Minibinder variants against glycine cleavage system H protein 2

Target, glycine cleavage system H protein 2: MSNIPAELRYAQSHEWARLEADGSVTVGISDHAQEALGDVVFIELPELGKTLAAGQEAGVVESVKAASDIYSPIGGEVIAINEALADTPEDVNNDPYVSWFFKLKPSNPAELDKLLDAAGYQAAVDAEG

Starting binder: SLRRRLRDLKAEAKRVRRALMRELHEKHEILVVAEDKIEKGIDSGRWRRIYEEVYGEYEAVKLEFKEFHRAYRAEKKAIEAALQ

A model of the two together, with the target as the first chain:
């Protein structure tokens, strides 16, 4: 029973993106992703100031079951990282939509329109079985 | 040198992380098996005792991993700051 907030955009690889009022974009992983991973024990975040392309590897989430790359859903400069989350990675399991990973200054905000809306992401999750 | 120390820190951390992850995975698999046996009513008293013991060990290893990772991040950050 995964929660998929309607106001977010989603990558096929299970990252969520929230457009903030100041034009920045906040990135995390979905409830479906944290359920599939299990107990998260390690998170590696991107370097502050790095410019990422859409779909580029941005970090790693490691659980007792698996390790998974985190891909940037859009292109942009990393303007913030959630260092508190790296120190308490289990917060992802409890509150995946509060437990943000990093924030971007988007290179091209129109890339958000290429991401899945909540209905499209629900369909993608259902197709994976 | 500081660069040598950073390289050695990273190599040691990778080795320790791999060992702790292996232990977590092994204990997690035992917990999954125990839950299945208990749910199916197969020797439930024995499997409940196994579950309780292994769950305590699993939680202890998770705490050890968390503490190790926090210490590693702090030391890495200090060395990197000194290299600037």
């Amino acid at each position: 029973m995964s929660n998929i907030p309607a106001e977010l955009r989603y990558a096929q690889s299970h990252e969520w993106a929230r457009l903030e009022a100041d034009g920045s974009v906040t990135v995390g992983i979905s409830d479906h992703a944290q359920e599939a991973l299990g107990d998260v024990v390690f998170i590696e975040l991107p370097e502050l100031g790095k410019t990422l392309a859409a779909g580029q590897e941005a970090g790693v989430v490691e659980s007792v079951k698996a390790a998974s790359d985190i891909y940037s859903p859009i292109g942009g400069e990393v303007i913030a990282i959630n260092e508190a989350l790296a120190d308490t990675p289990e917060d992802v399991n409890n509150d995946p939509y509060v437990s943000w990973f990093f924030k971007l200054k988007p290179s091209n905000p129109a890339e958000l329109d290429k991401l899945l809306d909540a209905a499209g992401y629900q369909a993608a999750v259902d197709a994976e079985g | 040198s500081l660069r040598r120390r950073l390289r050695d820190l990273k190599a040691e951390a990778k080795r320790v992380r791999r060992a702790l992850m292996r232990e977590l995975h092994e204990k997690h698999e035992i917990l999954v098996v125990a839950e299945d046996k208990i749910e199916k009513g197969i020797d439930s008293g024995r499997w409940r005792r196994i579950y309780e013991e292994v769950y305590g060990e699993y939680e202890a290893v998770k705490l050890e991993f968390k503490e190790f990772h926090r210490a590693y991040r702090a030391e890495k950050k200090a060395i990197e700051a000194a290299l600037q």

All structures and binding outcomes described here are computational predictions, and none comes from an assay.

Step 1. His69→Ile, in binder helix 2, is predicted to bind more tightly than the starting design and becomes the reference, the variant on which further swaps are made and judged. Both side chains rest against target Phe42, a strand residue. Nonpolar isoleucine probably suits that ring better than the polar imidazole does.

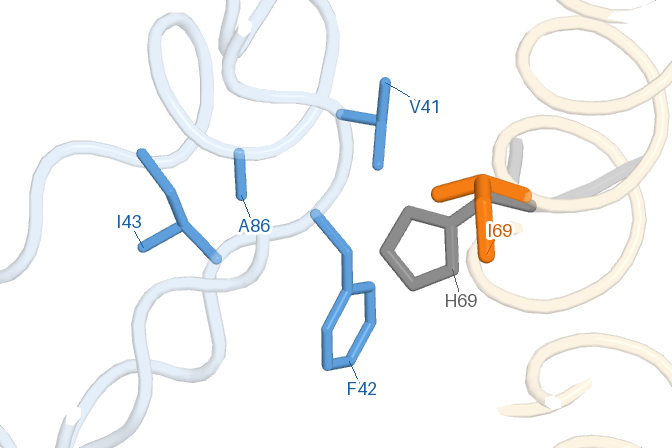
His69→Ile, with the old side chain in gray, the new one in orange, and target Val41, Phe42, Ile43 and Ala86 in blue. The close-ups each come from a single predicted structure, whose polar contacts are dashed; the text follows the consensus of the predictions, so the two can differ.

Step 2. Tyr58→Ala, in helix 2, leaves predicted affinity about the same, and the reference stands. Alanine gives up the tyrosine's hydrogen bond to target Asp39 and its packing against target Val64, while binder Leu24 picks up target Val41. Either the tyrosine contributes little or the new contact offsets its loss.

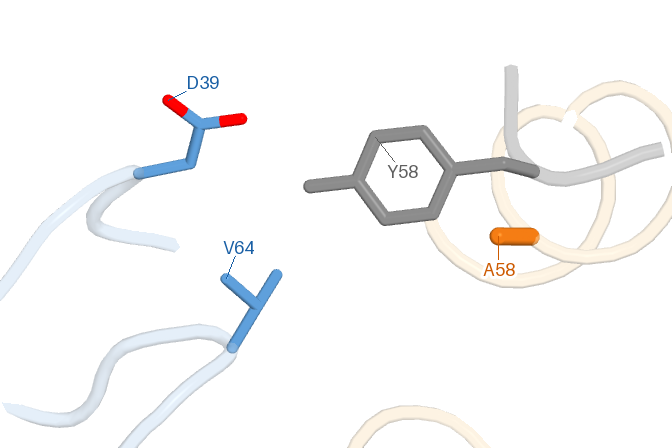
Tyr58→Ala with target Asp39 and Val64.

Step 3. Arg17→Lys, in helix 1, increases predicted affinity and is carried forward. Lysine keeps the salt bridge to target Glu62 and the contact with target Phe42, although it no longer packs against the glutamate. Binder Arg70 also gains a hydrogen bond to the backbone of target Asp87, so the benefit may arise partly elsewhere.

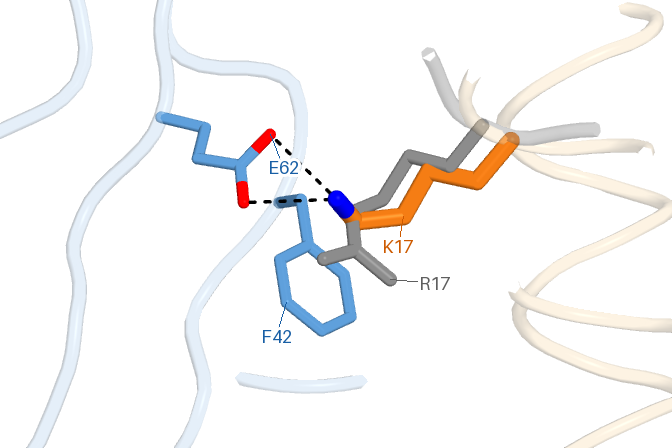
Arg17→Lys with target Phe42 and Glu62.

Step 4. His25→Leu/Tyr58→Phe, one swap in each helix, is predicted to bind much more weakly and is set aside. Either residue at 25 only grazes target Val64. Phe58 still lies against that valine but lacks the hydroxyl that bonded to target Asp39. Alanine lost the same bond without penalty in step 2, so that loss alone is an unlikely explanation, and neither swap can be singled out.

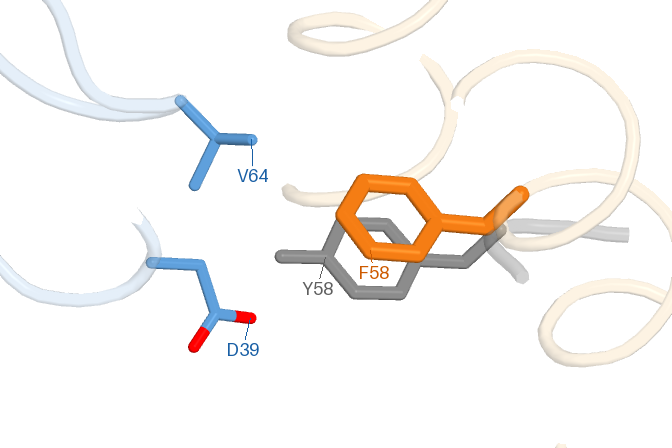
Tyr58→Phe with target Asp39 and Val64.

Step 5. Ile69→His is expected to hurt greatly, and the reference keeps isoleucine. Histidine still meets target Phe42, but binder Arg70 loses its hydrogen bond to target Thr88. This reversal agrees with step 1 and suggests that the kind of side chain facing Phe42 matters more than contact alone.

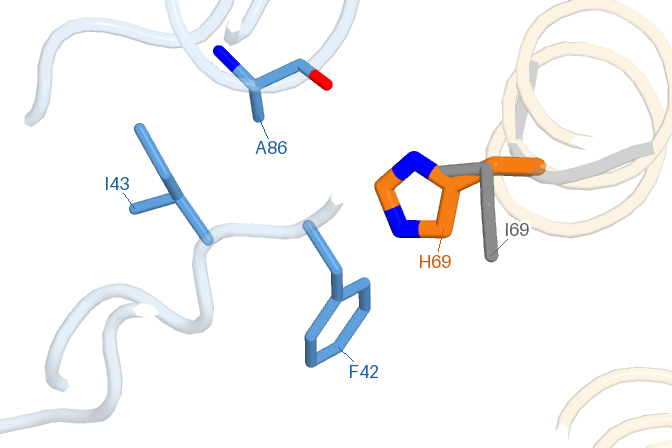
Ile69→His with target Phe42, Ile43 and Ala86.

Step 6. Ile69→Trp decreases predicted affinity and is not kept. Tryptophan also reaches target Phe42, but binder Arg70 loses its bond to target Thr88, and binder Arg73 trades its salt bridge with target Glu83 for a backbone hydrogen bond to target Ala86. The bulky indole may unsettle its neighbors.

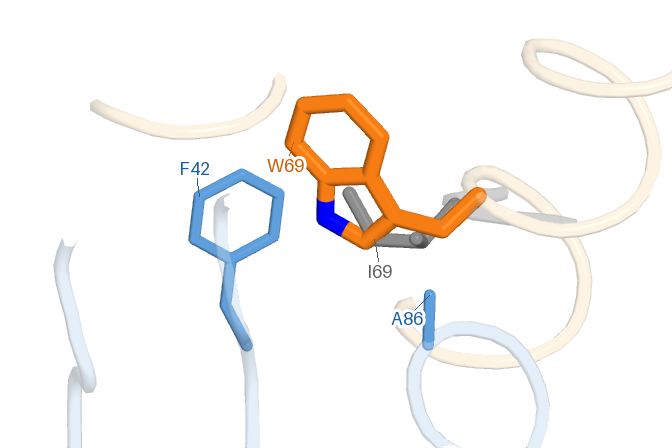
Ile69→Trp with target Phe42 and Ala86.

Step 7. Ile69→Leu/Arg70→Met, in helix 2, is expected to be a far weaker binder, leaving the reference unchanged. Packing against target Phe42 and Asp87 persists, but methionine cannot reproduce the arginine's hydrogen bonds to target Thr88 and the Asp87 backbone. Their loss is a plausible cost, although leucine's different branching could also contribute.

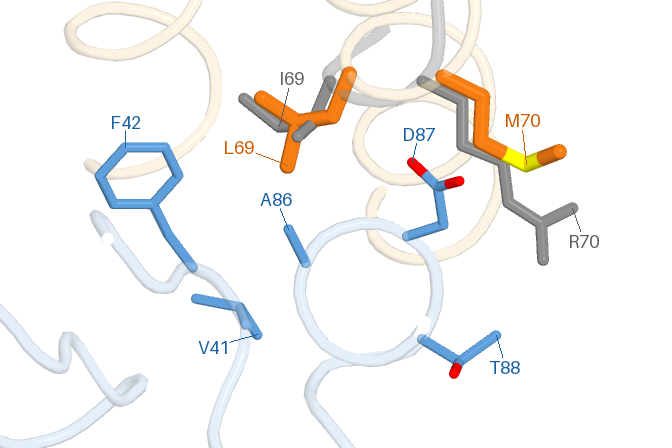
Ile69→Leu/Arg70→Met with target Val41, Phe42, Ala86, Asp87 and Thr88.

Step 8. Arg73→Glu, in helix 2, is predicted to destabilize the complex severely and is dropped. The arginine forms salt bridges with Glu83 and Asp87 in a helical part of the target and leans on target Ala86. The variant cannot be placed reliably, so its contacts are unknown, but repulsion between glutamate and those acids is a likely cause.

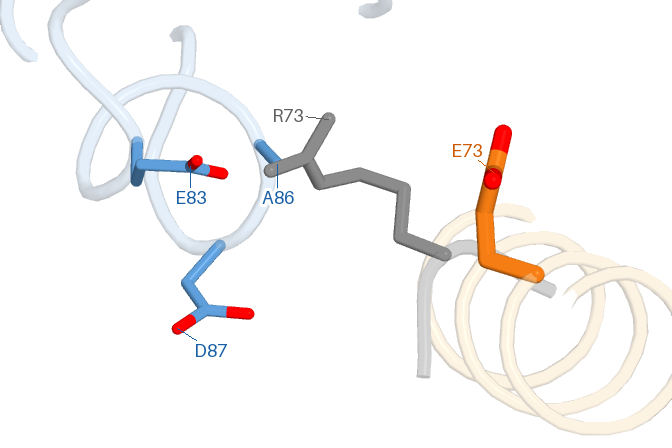
Arg73→Glu with target Glu83, Ala86 and Asp87.

Step 9. Met21→Ser/His28→Met, in helix 1, sharply decreases predicted affinity and is not adopted. Ser21 hydrogen-bonds to the backbone of target Val64 in place of methionine's packing against target Val41. Met28 finds no lasting partner, whereas histidine touched target Val64 and Lys65. The binder shifts on the target, perhaps because helix 1 has lost packing at both positions.

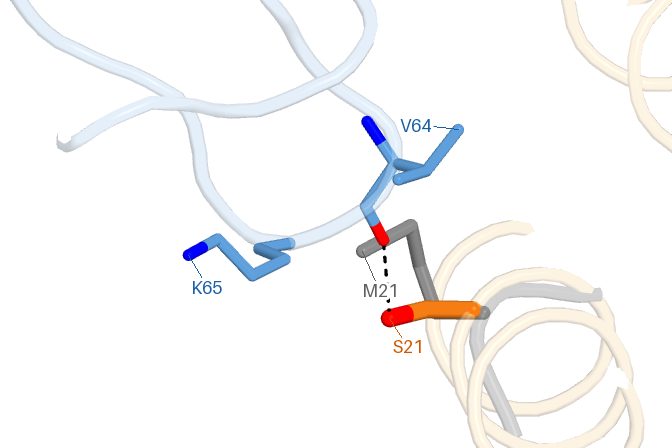
Met21→Ser with target Val64 and Lys65, the old binder superposed on the new pose.

Step 10. Tyr58→Val/Arg73→Tyr is predicted to bind more weakly, so the reference stands. Val58 makes no consistent contact with the target. Tyr73 packs against target Phe42 and Ala86 but forfeits the salt bridges to target Glu83 and Asp87. Given the tolerance for alanine at 58, the missing positive charge is the likelier cost, though it is not tested alone here.

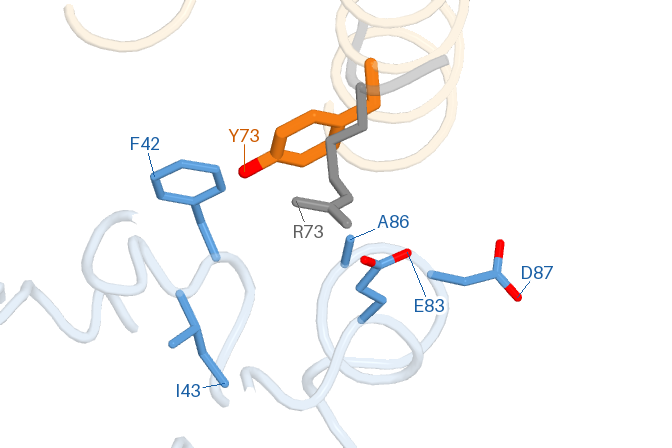
Arg73→Tyr with target Phe42, Ile43, Glu83, Ala86 and Asp87.

Step 11. His28→Leu is expected neither to help nor to hurt, and histidine stays. Leucine covers the same target loop residues, Val64 and Lys65, which suggests that this position supplies packing and does not need the imidazole's polarity.

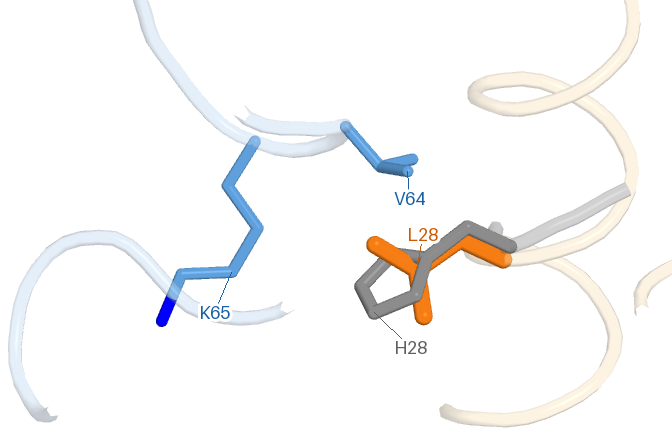
His28→Leu with target Val64 and Lys65.

Step 12. Lys66→His, in helix 2, is expected to be a weaker binder and is not retained. The salt bridge to target Glu90 gives way to a hydrogen bond, and packing against target Thr88 disappears, as does binder Arg70's bond to that threonine. A shorter, mostly neutral side chain is probably a poorer partner for the carboxylate.

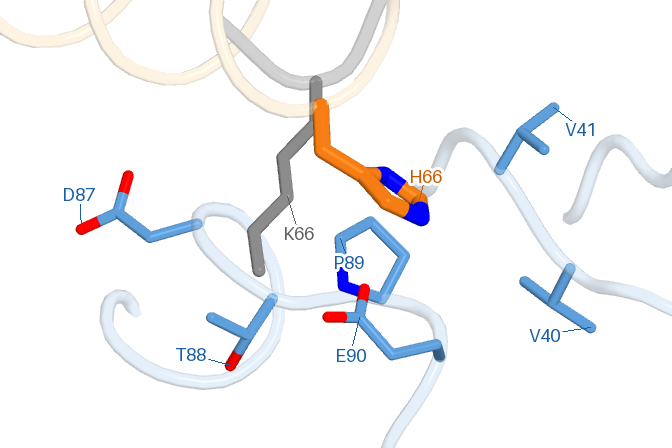
Lys66→His with target residues including Asp87, Thr88, Pro89 and Glu90.

Step 13. Leu24→Phe/Lys66→Gln is predicted to destabilize the complex greatly and is discarded. In the reference, Leu24 on helix 1 touches target Val64, and Lys66 pairs with target Glu90. No dependable binding arrangement emerges for the variant. Crowding by the larger ring, loss of the charge, or both could be responsible.

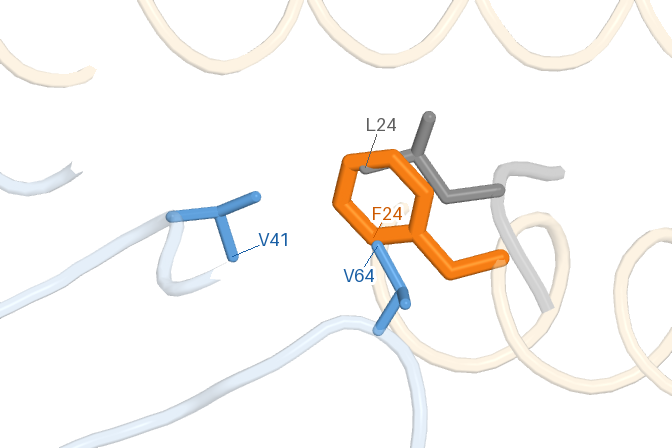
Leu24→Phe with target Val41 and Val64.

Step 14. Lys62→Asn, in helix 2, causes a large decrease in predicted affinity, and lysine remains. The salt bridge to target loop residue Asp39 is lost, and asparagine only brushes target Val41. Binder Tyr58 and Leu24 also lose their respective contacts with target Asp39 and Val64, suggesting that the long, charged lysine anchors this region.

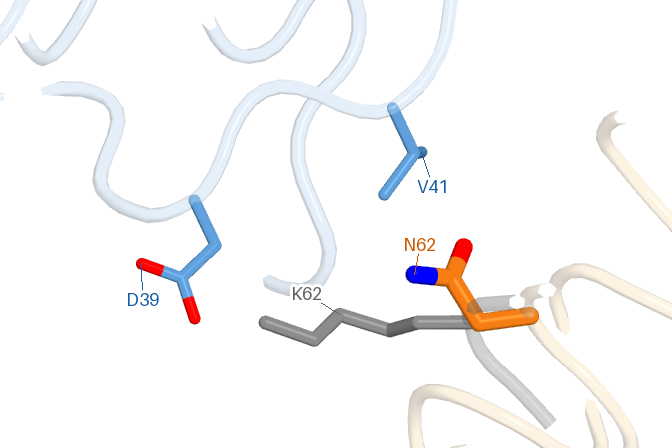
Lys62→Asn with target Asp39 and Val41.

Step 15. Tyr58→Gln/Lys77→Arg, in helix 2, is expected to help, and both swaps enter the reference. Gln58 stays against target Val64 without bonding to target Asp39, and either residue at 77 scarcely reaches target Glu83. Binder Leu24 moves from target Val64 to Val41. These contacts do not clearly explain the gain, and neither swap can be credited alone.

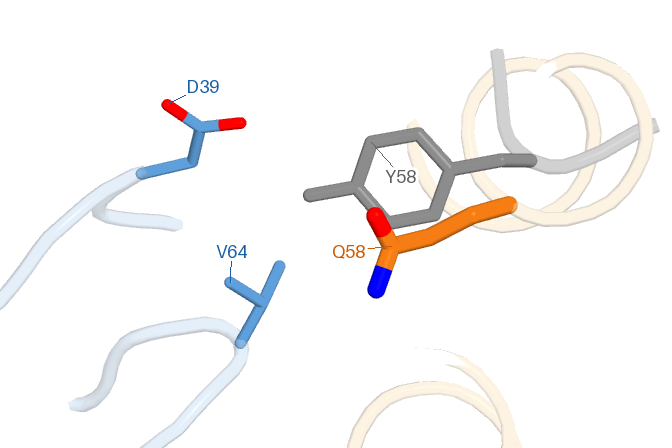
Tyr58→Gln with target Asp39 and Val64.

Step 16. Phe65→Leu, in helix 2, is predicted to stabilize the complex and is kept. Phenylalanine touches target Val41 and Phe42, whereas leucine retains only Val41. The smaller nonpolar side chain may fit the strand more comfortably, although the contacts alone do not account for the improvement.

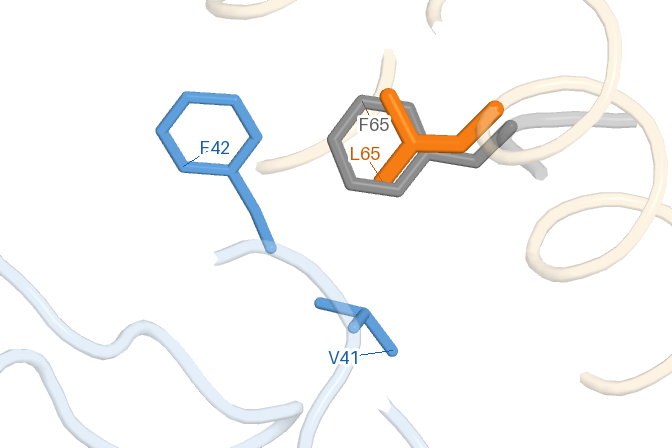
Phe65→Leu with target Val41 and Phe42.

The best variant overall carries Arg17→Lys/Tyr58→Gln/Phe65→Leu/His69→Ile/Lys77→Arg. Its interface is modelled with confidence, and it is predicted to bind far more tightly than the starting design.

Final binder: SLRRRLRDLKAEAKRVKRALMRELHEKHEILVVAEDKIEKGIDSGRWRRIYEEVYGEQEAVKLELKEFIRAYRAEKRAIEAALQ

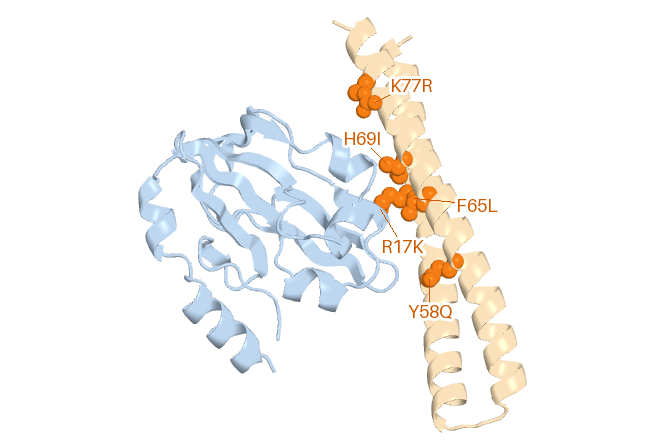
The whole final complex, with the target in pale blue, the binder in pale orange and side chains that differ from the start as orange spheres.

The predictions favor a binder that combines positive charges facing the target's acids with nonpolar packing on target Val41 and Phe42. Binder lysines at 17, 62 and 66 pair with target Glu62, Asp39 and Glu90, respectively. Binder Arg73 bridges target Glu83 and Asp87, while binder Arg70 hydrogen-bonds to target Thr88 and the Asp87 backbone. Over the strand, medium-sized aliphatic side chains are favored: binder Ile69 on target Phe42, and binder Leu65, alongside Met21 and Leu24, on target Val41. Binder positions 28 and 58, near target Val64, are more permissive, accepting leucine and alanine, respectively.

The predictions argue against histidine or tryptophan at binder position 69, shorter neutral replacements for the lysines at 62 and 66, and an acidic residue at 73. Preserving the packing at 21 and 24 and the hydrogen bonds at 70 also appears prudent, although that evidence comes only from paired swaps.